# Design review: an antibody Fv against a DUF2849 protein

The starting design was an antibody Fv modelled against a DUF2849 domain-containing protein from Alphaproteobacteria. Every structure and outcome described here is a computational prediction, and none has been checked by experiment.

Target sequence: MNDVTEDCSEYVVTANEVLSGDTVFRAADDEWVRGIDAAAVLKCEDTGFVALGEAQKDEHANIVMGAYLVEVSREGGAIRPVHIRERIRALGPTVRADLARAAQGFSTSEVVDQ

Starting design: VH: QVQLQQSGAELVRPGTSVKISCKASGYTFALYNVGWVKQRPGHGLEWIGDIYPGTGYTNYNEKFKGKATLTADTSSSTAYMQLSSLTSEDSAVYFCATEYGSDEYWGQGTTLTVSS VL: DIQMTQSSSSFSVSLGDRTTITCKASEDIYFFVAWFQQKPGNAPRLLISGASYLETGVPSRFSGSGSGKDYTLSITSLQTEDVATYYCQQFLGRTWTFGGGTKLEIK

Predicted starting complex, target first:
Amino acid sequence: MNDVTEDCSEYVVTANEVLSGDTVFRAADDEWVRGIDAAAVLKCEDTGFVALGEAQKDEHANIVMGAYLVEVSREGGAIRPVHIRERIRALGPTVRADLARAAQGFSTSEVVDQ
Amino acid sequence: QVQLQQSGAELVRPGTSVKISCKASGYTFALYNVGWVKQRPGHGLEWIGDIYPGTGYTNYNEKFKGKATLTADTSSSTAYMQLSSLTSEDSAVYFCATEYGSDEYWGQGTTLTVSS
Amino acid sequence: DIQMTQSSSSFSVSLGDRTTITCKASEDIYFFVAWFQQKPGNAPRLLISGASYLETGVPSRFSGSGSGKDYTLSITSLQTEDVATYYCQQFLGRTWTFGGGTKLEIK
């Protein structure tokens, strides 16, 4: 019952890194990355909940906070959240302006069109 | 059909507590945050906080810590907000909302009147 | 917390006119702004996210723009059904705040 249908939704685990406040995503090697395209894509709800349970261990260890699943789709091979607010969160700037795409002229058309 | 159905209007005395419910249907409740918003006449909209029902993780507006307590029961697909130590300033309409798929859904609102 | 200021609490406007509602953040919010419409007795309705992304089903006479701290909602060719209160909202990070609202009235 691991991967049984083509209509399963896909998910990534996201959280905020405690030290920086930045949006992060869980990679396949159980590391946290800042780029959503490096995230592990979890197929179907059951796989998603398993991965979320593992991510909560890092939450209990104060590495991240507020771990949750975000539904994603593939757009030209790129991983993109289906909800616009989560897409902006994933592809837009962080609270660290020195690391943010916004310091380089970020626009919402890049979030929607990408 | 995604729907958020809130409990009915409440008329309560100062100093008591009230628990407002938000029953979700049409989607997997455990996967999506439920947010709560307060609206008083003349004060606009205020975000109270949200809860992720699958983990019970809560995130509060500092202004409402100690006033509001958010819980969720995944077996009944129902989110709850308890308001404590009620005063006339708690008289408002309260909304729950969720972001499911590519859309945002709101409950119909619950009117709370705190009166002596 | 980031403060969101809508400097006008109400406008009286004529049908068919263009109307602009402004919202100023206390710090840069990098397009993490949404606009809501609310009619009396109803829940708020999301119109625009990400400063300029129009939600499904929202008429094309609505548009959003802005950057940094300054954001606007524009309505061209105002209709009677546009009588409502409009709120901006920042959603940068995990804390959200709304502007005070701007009520549109038609003469």

Residues are numbered sequentially along each chain. Binder residues are labelled VH or VL, and all others belong to the target.

The first two VH loops lay across a target helix and the strands beside it. VH Leu31 nestled among Tyr11, Glu45, Phe49 and Leu69, while VH Thr28 and VH Tyr32 hydrogen-bonded to Glu45 and Glu71, respectively. VH Tyr52 rested against Leu52 and Tyr68 and bonded to the Leu69 backbone.

The two domains met around target Arg85, which formed salt bridges with VH Glu99 and VH Glu104 and a hydrogen bond with VL Gln89. Aromatic VL side chains covered the nearby surface, including Ile84, Ile88 and Pro93. Each variant was compared with its parent, the best design up to that point.

## 1. VH Thr55Ser

Introduced into CDR-H2, VH Thr55Ser left the predicted affinity about the same. The threonine had leaned against target Leu52 and Gln56. Serine, which lacks its methyl group, gave up those contacts and hydrogen-bonded to the backbone of Ala67. The exchange of packing for a polar contact appeared roughly even, and the parent was kept.

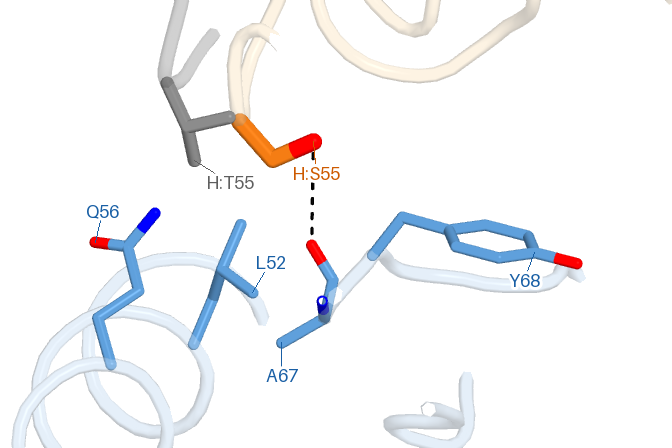
VH Thr55Ser beside target Leu52, Gln56, Ala67 and Tyr68, with the old side chain in gray, the new one in orange and target residues in blue. In every panel, a dashed line is a polar contact in that particular model; a bond that most other predictions lack is treated as absent in the text.

## 2. VL Ser49Phe

The computed binding call for VL Ser49Phe was a gain. This framework position, just before CDR-L2, touched target Ile84 with either side chain, but a phenyl ring offers an isoleucine much more nonpolar surface than serine does. Better cover of Ile84 was a plausible cause, although VL Leu92 also picked up a contact with Pro93. The variant became the parent.

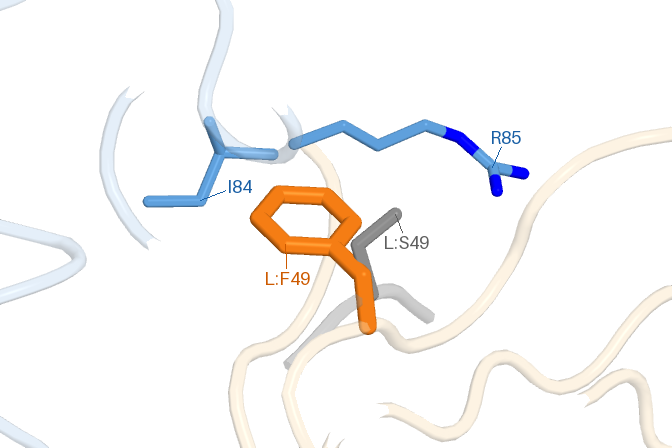
VL Ser49Phe with target Ile84 and Arg85.

## 3. VH Ala30Thr/Asn33His

Relative to the parent, VH Ala30Thr/Asn33His was predicted to favor complex formation. In CDR-H1, threonine kept the alanine's contact with target Phe49, and histidine settled against Tyr68, which the asparagine had only grazed. Elsewhere, VH Tyr52 lost touch with Leu52, and VL Arg94 moved away from the like charge of Arg89.

The larger side chains may have fitted these aromatic residues more closely, but neither substitution was tested alone. Both were carried forward.

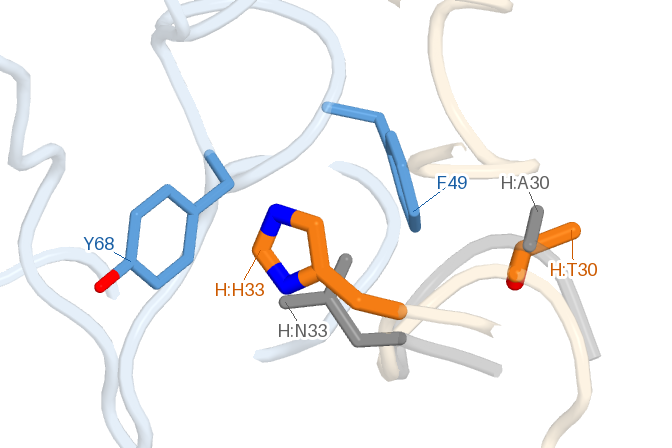
VH Ala30Thr/Asn33His with target Phe49 and Tyr68.

## 4. VH Tyr32Gly

Per the model, VH Tyr32Gly probably lowered affinity by a wide margin. In this parent the CDR-H1 tyrosine only brushed target Glu71. Glycine made no lasting contact, and VL Leu92 came away from Pro93.

So light a contact hardly explained so large a loss. Glycine's backbone freedom may have loosened the loop that presents VH Leu31 and VH His33. The substitution was dropped.

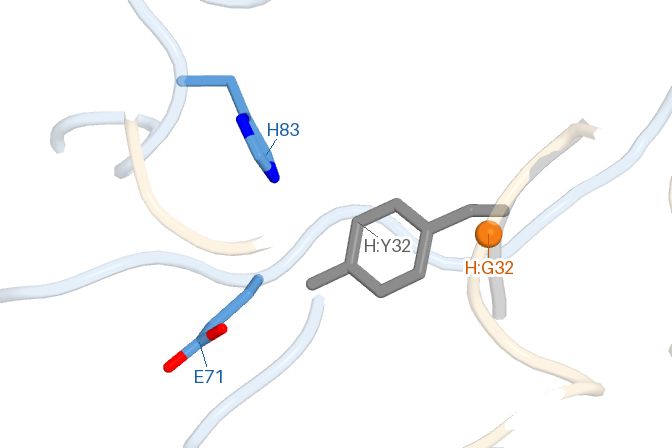
VH Tyr32Gly with target Glu71 and His83.

## 5. VH Thr28Asp/Gly101Glu

Given VH Thr28Asp/Gly101Glu, predicted binding dropped steeply. VH Thr28 in CDR-H1 had lightly touched target Glu45, and VH Gly101 in CDR-H3 had skimmed His83. The variant could not be placed reliably, so its contacts were unknown.

An aspartate near Glu45 could have been repelled, and a glutamate could have crowded a spot that suited glycine. The two effects could not be separated, and the parent stayed.

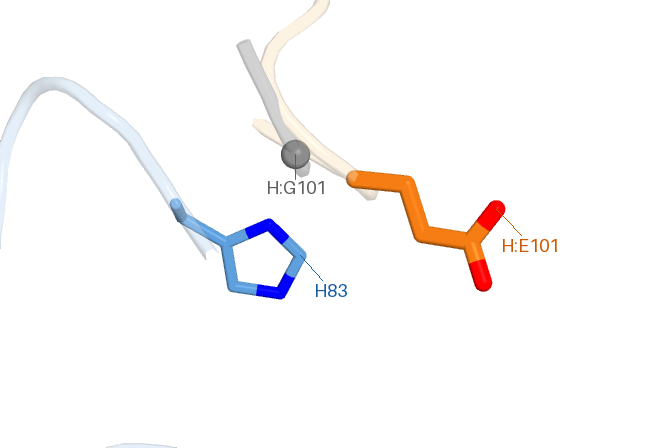
VH Gly101Glu near target His83, with the variant laid onto the earlier design's pose.

## 6. VH Thr55Val/Glu99Leu

With VH Thr55Val/Glu99Leu, the modelled affinity was severely compromised. Valine kept the threonine's contact with target Leu52 but not with Gln56. In CDR-H3, leucine could not replace the glutamate's salt bridge to Arg85 and held no consistent contact. The contact between VL Leu92 and Pro93 also disappeared.

Removing a countercharge from an arginine within the interface was the likelier cause, though the valine may have contributed. Neither substitution was kept.

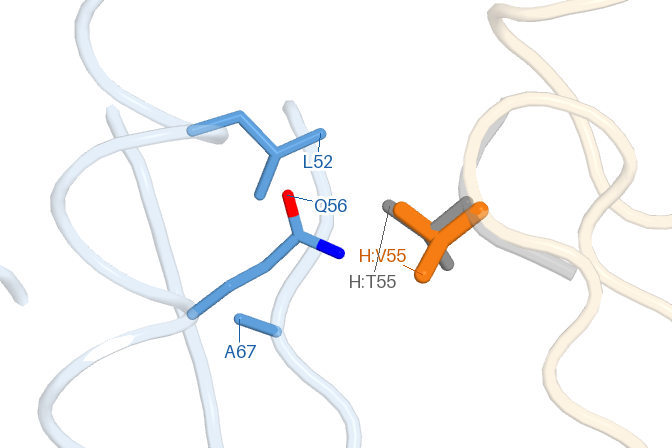
VH Thr55Val with target Leu52, Gln56 and Ala67.

## 7. VH Tyr52Asn/VL Phe31Pro

The computed call for VH Tyr52Asn/VL Phe31Pro was a large loss. VH Tyr52 had lain against target Tyr68 and bonded to the Leu69 backbone, whereas VL Phe31 in CDR-L1 had only a glancing contact with Ala100. No dependable binding mode emerged for the variant.

Asparagine has neither the ring nor the reach of tyrosine, and proline may have distorted CDR-L1. Either could have been responsible, and the parent was retained.

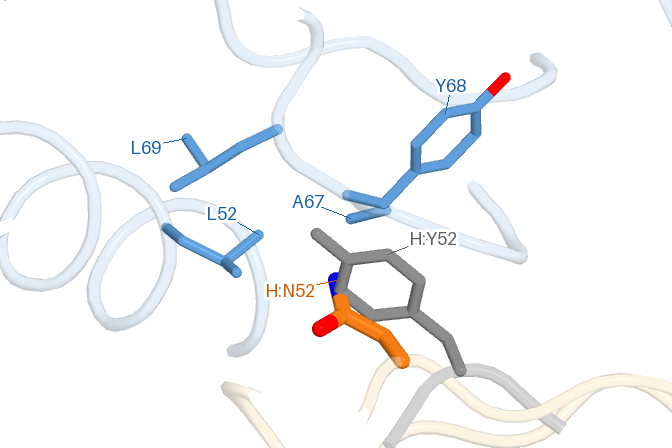
VH Tyr52Asn with target Leu52, Ala67, Tyr68 and Leu69.

## 8. VH Tyr32Asn/Gly54Phe

Compared with the parent, VH Tyr32Asn/Gly54Phe seemed in the model to leave complex formation unaffected. Asparagine lost the tyrosine's faint contact with target Glu71. In CDR-H2, the phenylalanine reached Phe49 and Leu52, where glycine had scarcely met Phe49, and VH Tyr52 regained Leu52.

The added packing may have offset a cost at VH position 32, or both substitutions may have been nearly neutral. Tyrosine was evidently not indispensable there, but the parent was unchanged.

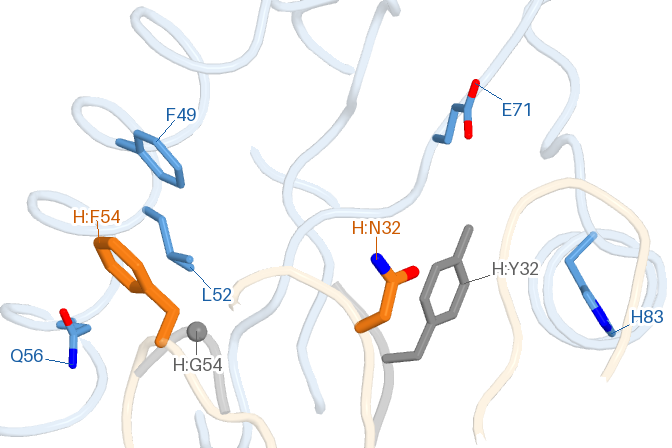
VH Tyr32Asn/Gly54Phe with target Phe49, Leu52, Gln56, Glu71 and His83.

## 9. VL Phe31Ser

According to the model, VL Phe31Ser probably did not alter affinity. A marginal contact with target Ala100 gave way to an equally marginal one with Thr108. Nearby, VL Phe32 met Phe106, the VL Gly50 backbone bonded to Thr108, and VL Tyr53 bonded to the Ser109 backbone.

These additions brought no net benefit, and the ring at VL position 31 appeared dispensable in this parent. The serine was not adopted.

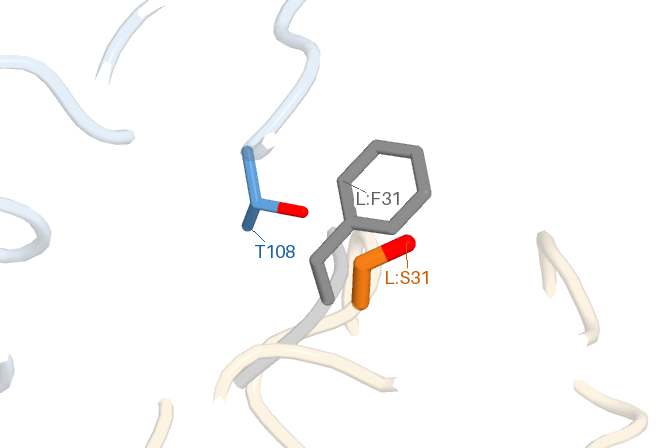
VL Phe31Ser beside target Thr108, with the old binder laid onto the new pose.

## 10. VH Tyr52Phe/Glu104Asp

Predicted binding fell with VH Tyr52Phe/Glu104Asp. Phenylalanine preserved the contact with target Tyr68 but, lacking a hydroxyl, lost the hydrogen bond to the Leu69 backbone. In CDR-H3, aspartate kept the salt bridge to Arg85 and added a hydrogen bond to His83.

The contacts pointed toward the missing hydroxyl, although the shorter acid might also have strained the salt bridge. The parent was kept.

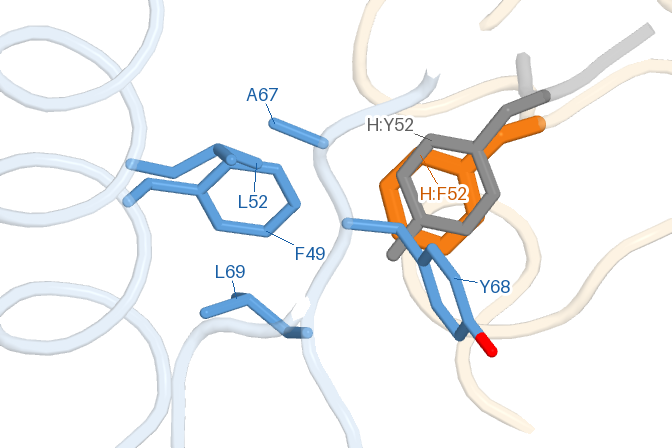
VH Tyr52Phe with target Phe49, Leu52, Ala67, Tyr68 and Leu69.

## 11. VH Tyr32Asp/Gly54Ile

VH Tyr32Asp/Gly54Ile gave a predicted affinity that was badly compromised. The original residues had made only slight contact with target Glu71 and Phe49, respectively, and the variant's position on the target was too uncertain to interpret.

Asparagine and phenylalanine had been tolerated together at these positions, so the particular replacements seemed to matter. Aspartate would bring a negative charge toward Glu71, and β-branched isoleucine may fit poorly in a turn built on glycine. Both were discarded.

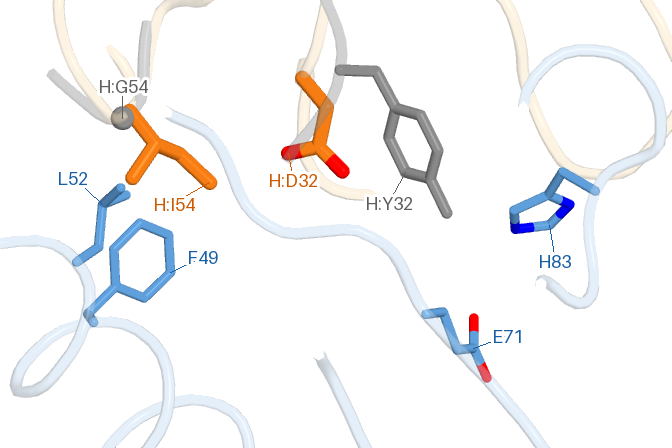
VH Tyr32Asp/Gly54Ile with target Phe49, Leu52, Glu71 and His83, the variant laid onto the earlier design's pose.

## 12. VH Tyr52Leu/Thr55Ser

The modelled binding call for VH Tyr52Leu/Thr55Ser was a heavy loss. The tyrosine had engaged target Tyr68 and Leu69, and the threonine Leu52 and Gln56. The variant yielded no trustworthy arrangement for comparison.

VH Thr55Ser alone had been neutral in the starting design, so suspicion fell on the leucine, which offers neither an aromatic face nor a hydroxyl. The parent stood.

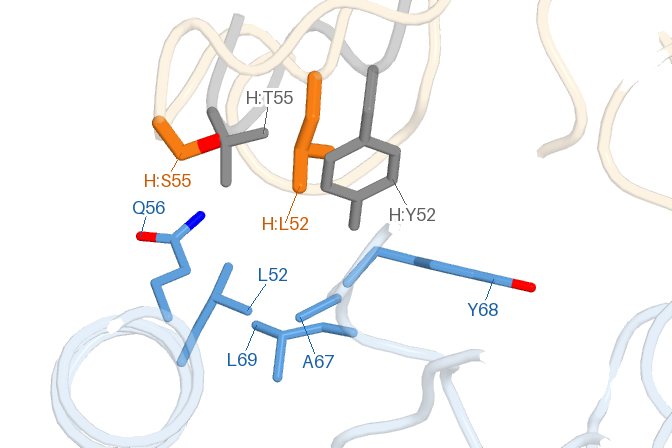
VH Tyr52Leu/Thr55Ser with target Leu52, Gln56, Ala67, Tyr68 and Leu69.

## 13. VH Leu31Ala/Tyr32Arg

Relative to the parent, VH Leu31Ala/Tyr32Arg was predicted to disfavor complex formation strongly. The leucine had filled the space among target Tyr11, Glu45, Phe49 and Leu69, while the tyrosine had grazed Glu71. The model did not settle on a credible complex.

Alanine would leave much of that largely nonpolar pocket empty, but the arginine could have shared the blame. Neither went forward.

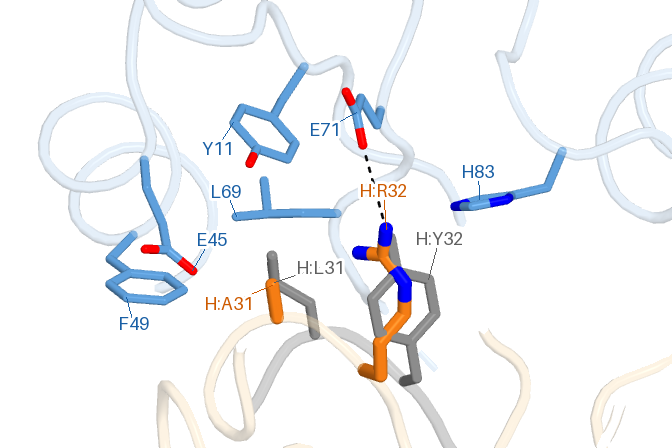
VH Leu31Ala/Tyr32Arg with target Tyr11, Glu45, Phe49, Leu69, Glu71 and His83.

## 14. VL Phe49Ser/Tyr53Phe

Per the model, VL Phe49Ser/Tyr53Phe probably boosted affinity. Restoring serine at VL position 49 kept the contact with target Ile84 and gave up one with Arg85. In CDR-L2, the tyrosine had only just reached Val112, whereas phenylalanine lay against Ile84, Val111 and Val112.

A ring without a hydroxyl suits this aliphatic patch, and the smaller neighbor may have made room for it. With Ile84 covered from VL position 53, the earlier benefit of VL Phe49 may have become redundant. The pair, tested only together, became the new parent.

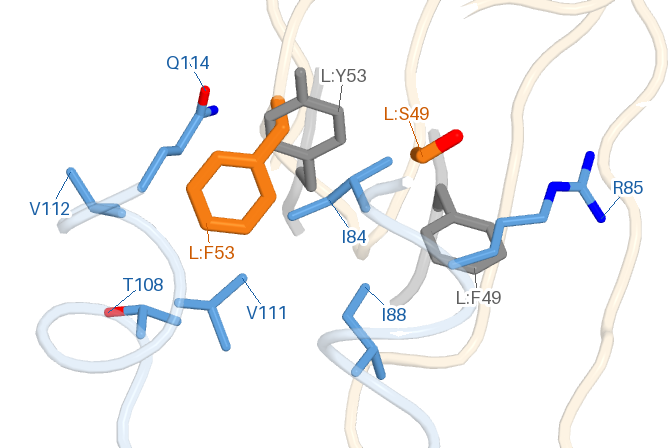
VL Phe49Ser/Tyr53Phe with target Ile84, Arg85, Ile88, Thr108, Val111, Val112 and Gln114.

## 15. VH Gly101Leu

Given VH Gly101Leu, computed binding dropped. Like the glycine, leucine only skimmed target Glu71, Val82 and His83. VL Arg94 gained a contact with Tyr68, but VL Phe53 lost Val111 and Val112, and VL Leu92 lost Pro93.

The extra bulk in CDR-H3 may have shifted the Fv enough to weaken its VL contacts. The glycine was retained.

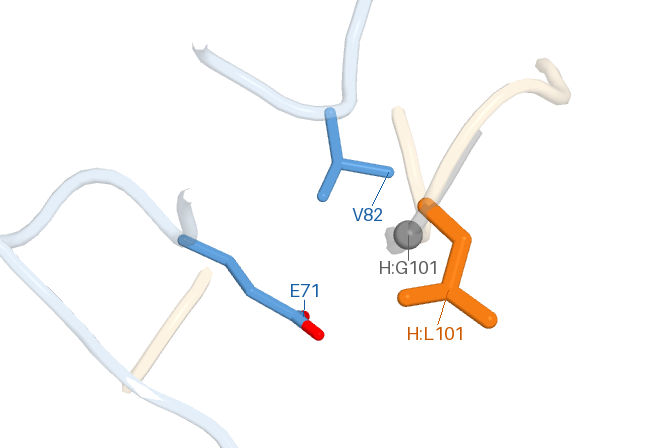
VH Gly101Leu with target Glu71 and Val82.

## 16. VH Tyr32Arg/VL Phe31Tyr

Introduced together, VH Tyr32Arg/VL Phe31Tyr compromised the predicted affinity. In this parent VH Tyr32 hydrogen-bonded to target Glu71, and arginine turned that link into a salt bridge. VL Phe31 had rested against Phe106 and Thr108, but tyrosine held neither, and VL Leu92 again left Pro93.

The salt bridge may have been too little to make up for the lost packing, or the arginine may itself have been costly. The variant was not adopted.

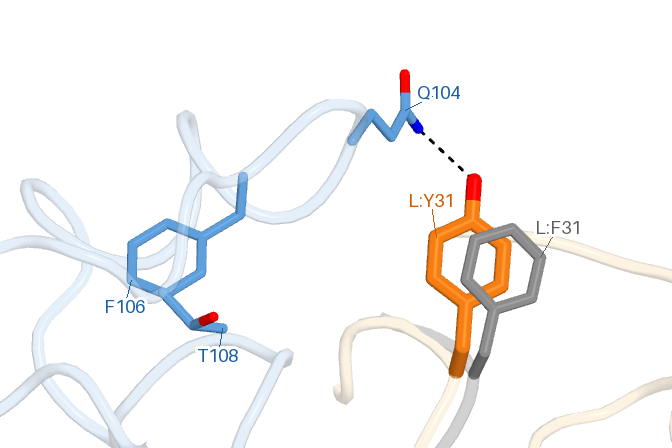
VL Phe31Tyr with target Gln104, Phe106 and Thr108.

## The resulting design

The best design overall was variant 14, with a confidently modelled interface and far better predicted binding than the start. It carried VH Ala30Thr/Asn33His and VL Tyr53Phe, with VL position 49 back at serine.

Final design: VH: QVQLQQSGAELVRPGTSVKISCKASGYTFTLYHVGWVKQRPGHGLEWIGDIYPGTGYTNYNEKFKGKATLTADTSSSTAYMQLSSLTSEDSAVYFCATEYGSDEYWGQGTTLTVSS VL: DIQMTQSSSSFSVSLGDRTTITCKASEDIYFFVAWFQQKPGNAPRLLISGASFLETGVPSRFSGSGSGKDYTLSITSLQTEDVATYYCQQFLGRTWTFGGGTKLEIK

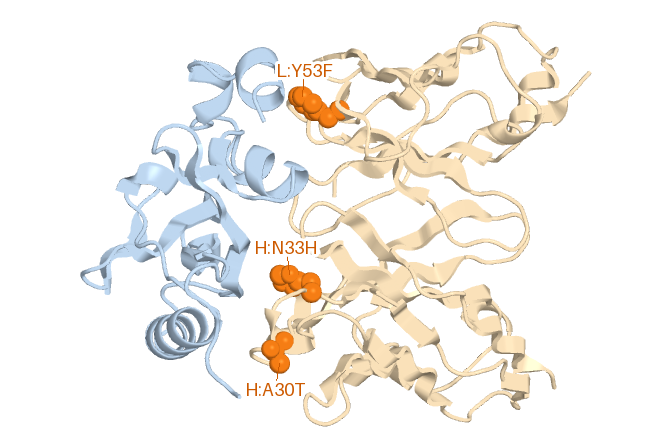
The whole final complex, with the target in pale blue, the binder in pale orange and side chains that differ from the start as orange spheres.

## What this target wants from a binder

On the VH side, the predictions favored a substantial nonpolar side chain, VH Leu31, in the pocket by target Phe49 and Leu69. Beside it they favored VH Thr30 and VH His33 as a pair, against Phe49 and Tyr68. Tyrosine suited VH position 52, with its ring on Tyr68 and its hydroxyl bonded to the Leu69 backbone. Every variant replacing it fared worse, though each carried a second substitution.

At the center, they favored acidic partners for target Arg85 at VH positions 99 and 104. On the VL side, they favored nonpolar cover: VL Phe53, with a small neighbor at position 49, over Ile84, Val111 and Val112. VL Phe32 and VL Phe91 covered Ile88 but were never varied, and VL Leu92 met Pro93, a contact lost in several weaker variants.

The predictions argued against glycine at VH position 32 and added bulk at VH position 101. Less certainly, because the substitutions came in pairs, they argued against acids facing Glu45 or Glu71, arginine at VH position 32, and proline or tyrosine at VL position 31. Added hydrogen bonds or salt bridges did not by themselves signal better predicted binding, whereas each improvement came with added packing against the target's aromatic or aliphatic side chains.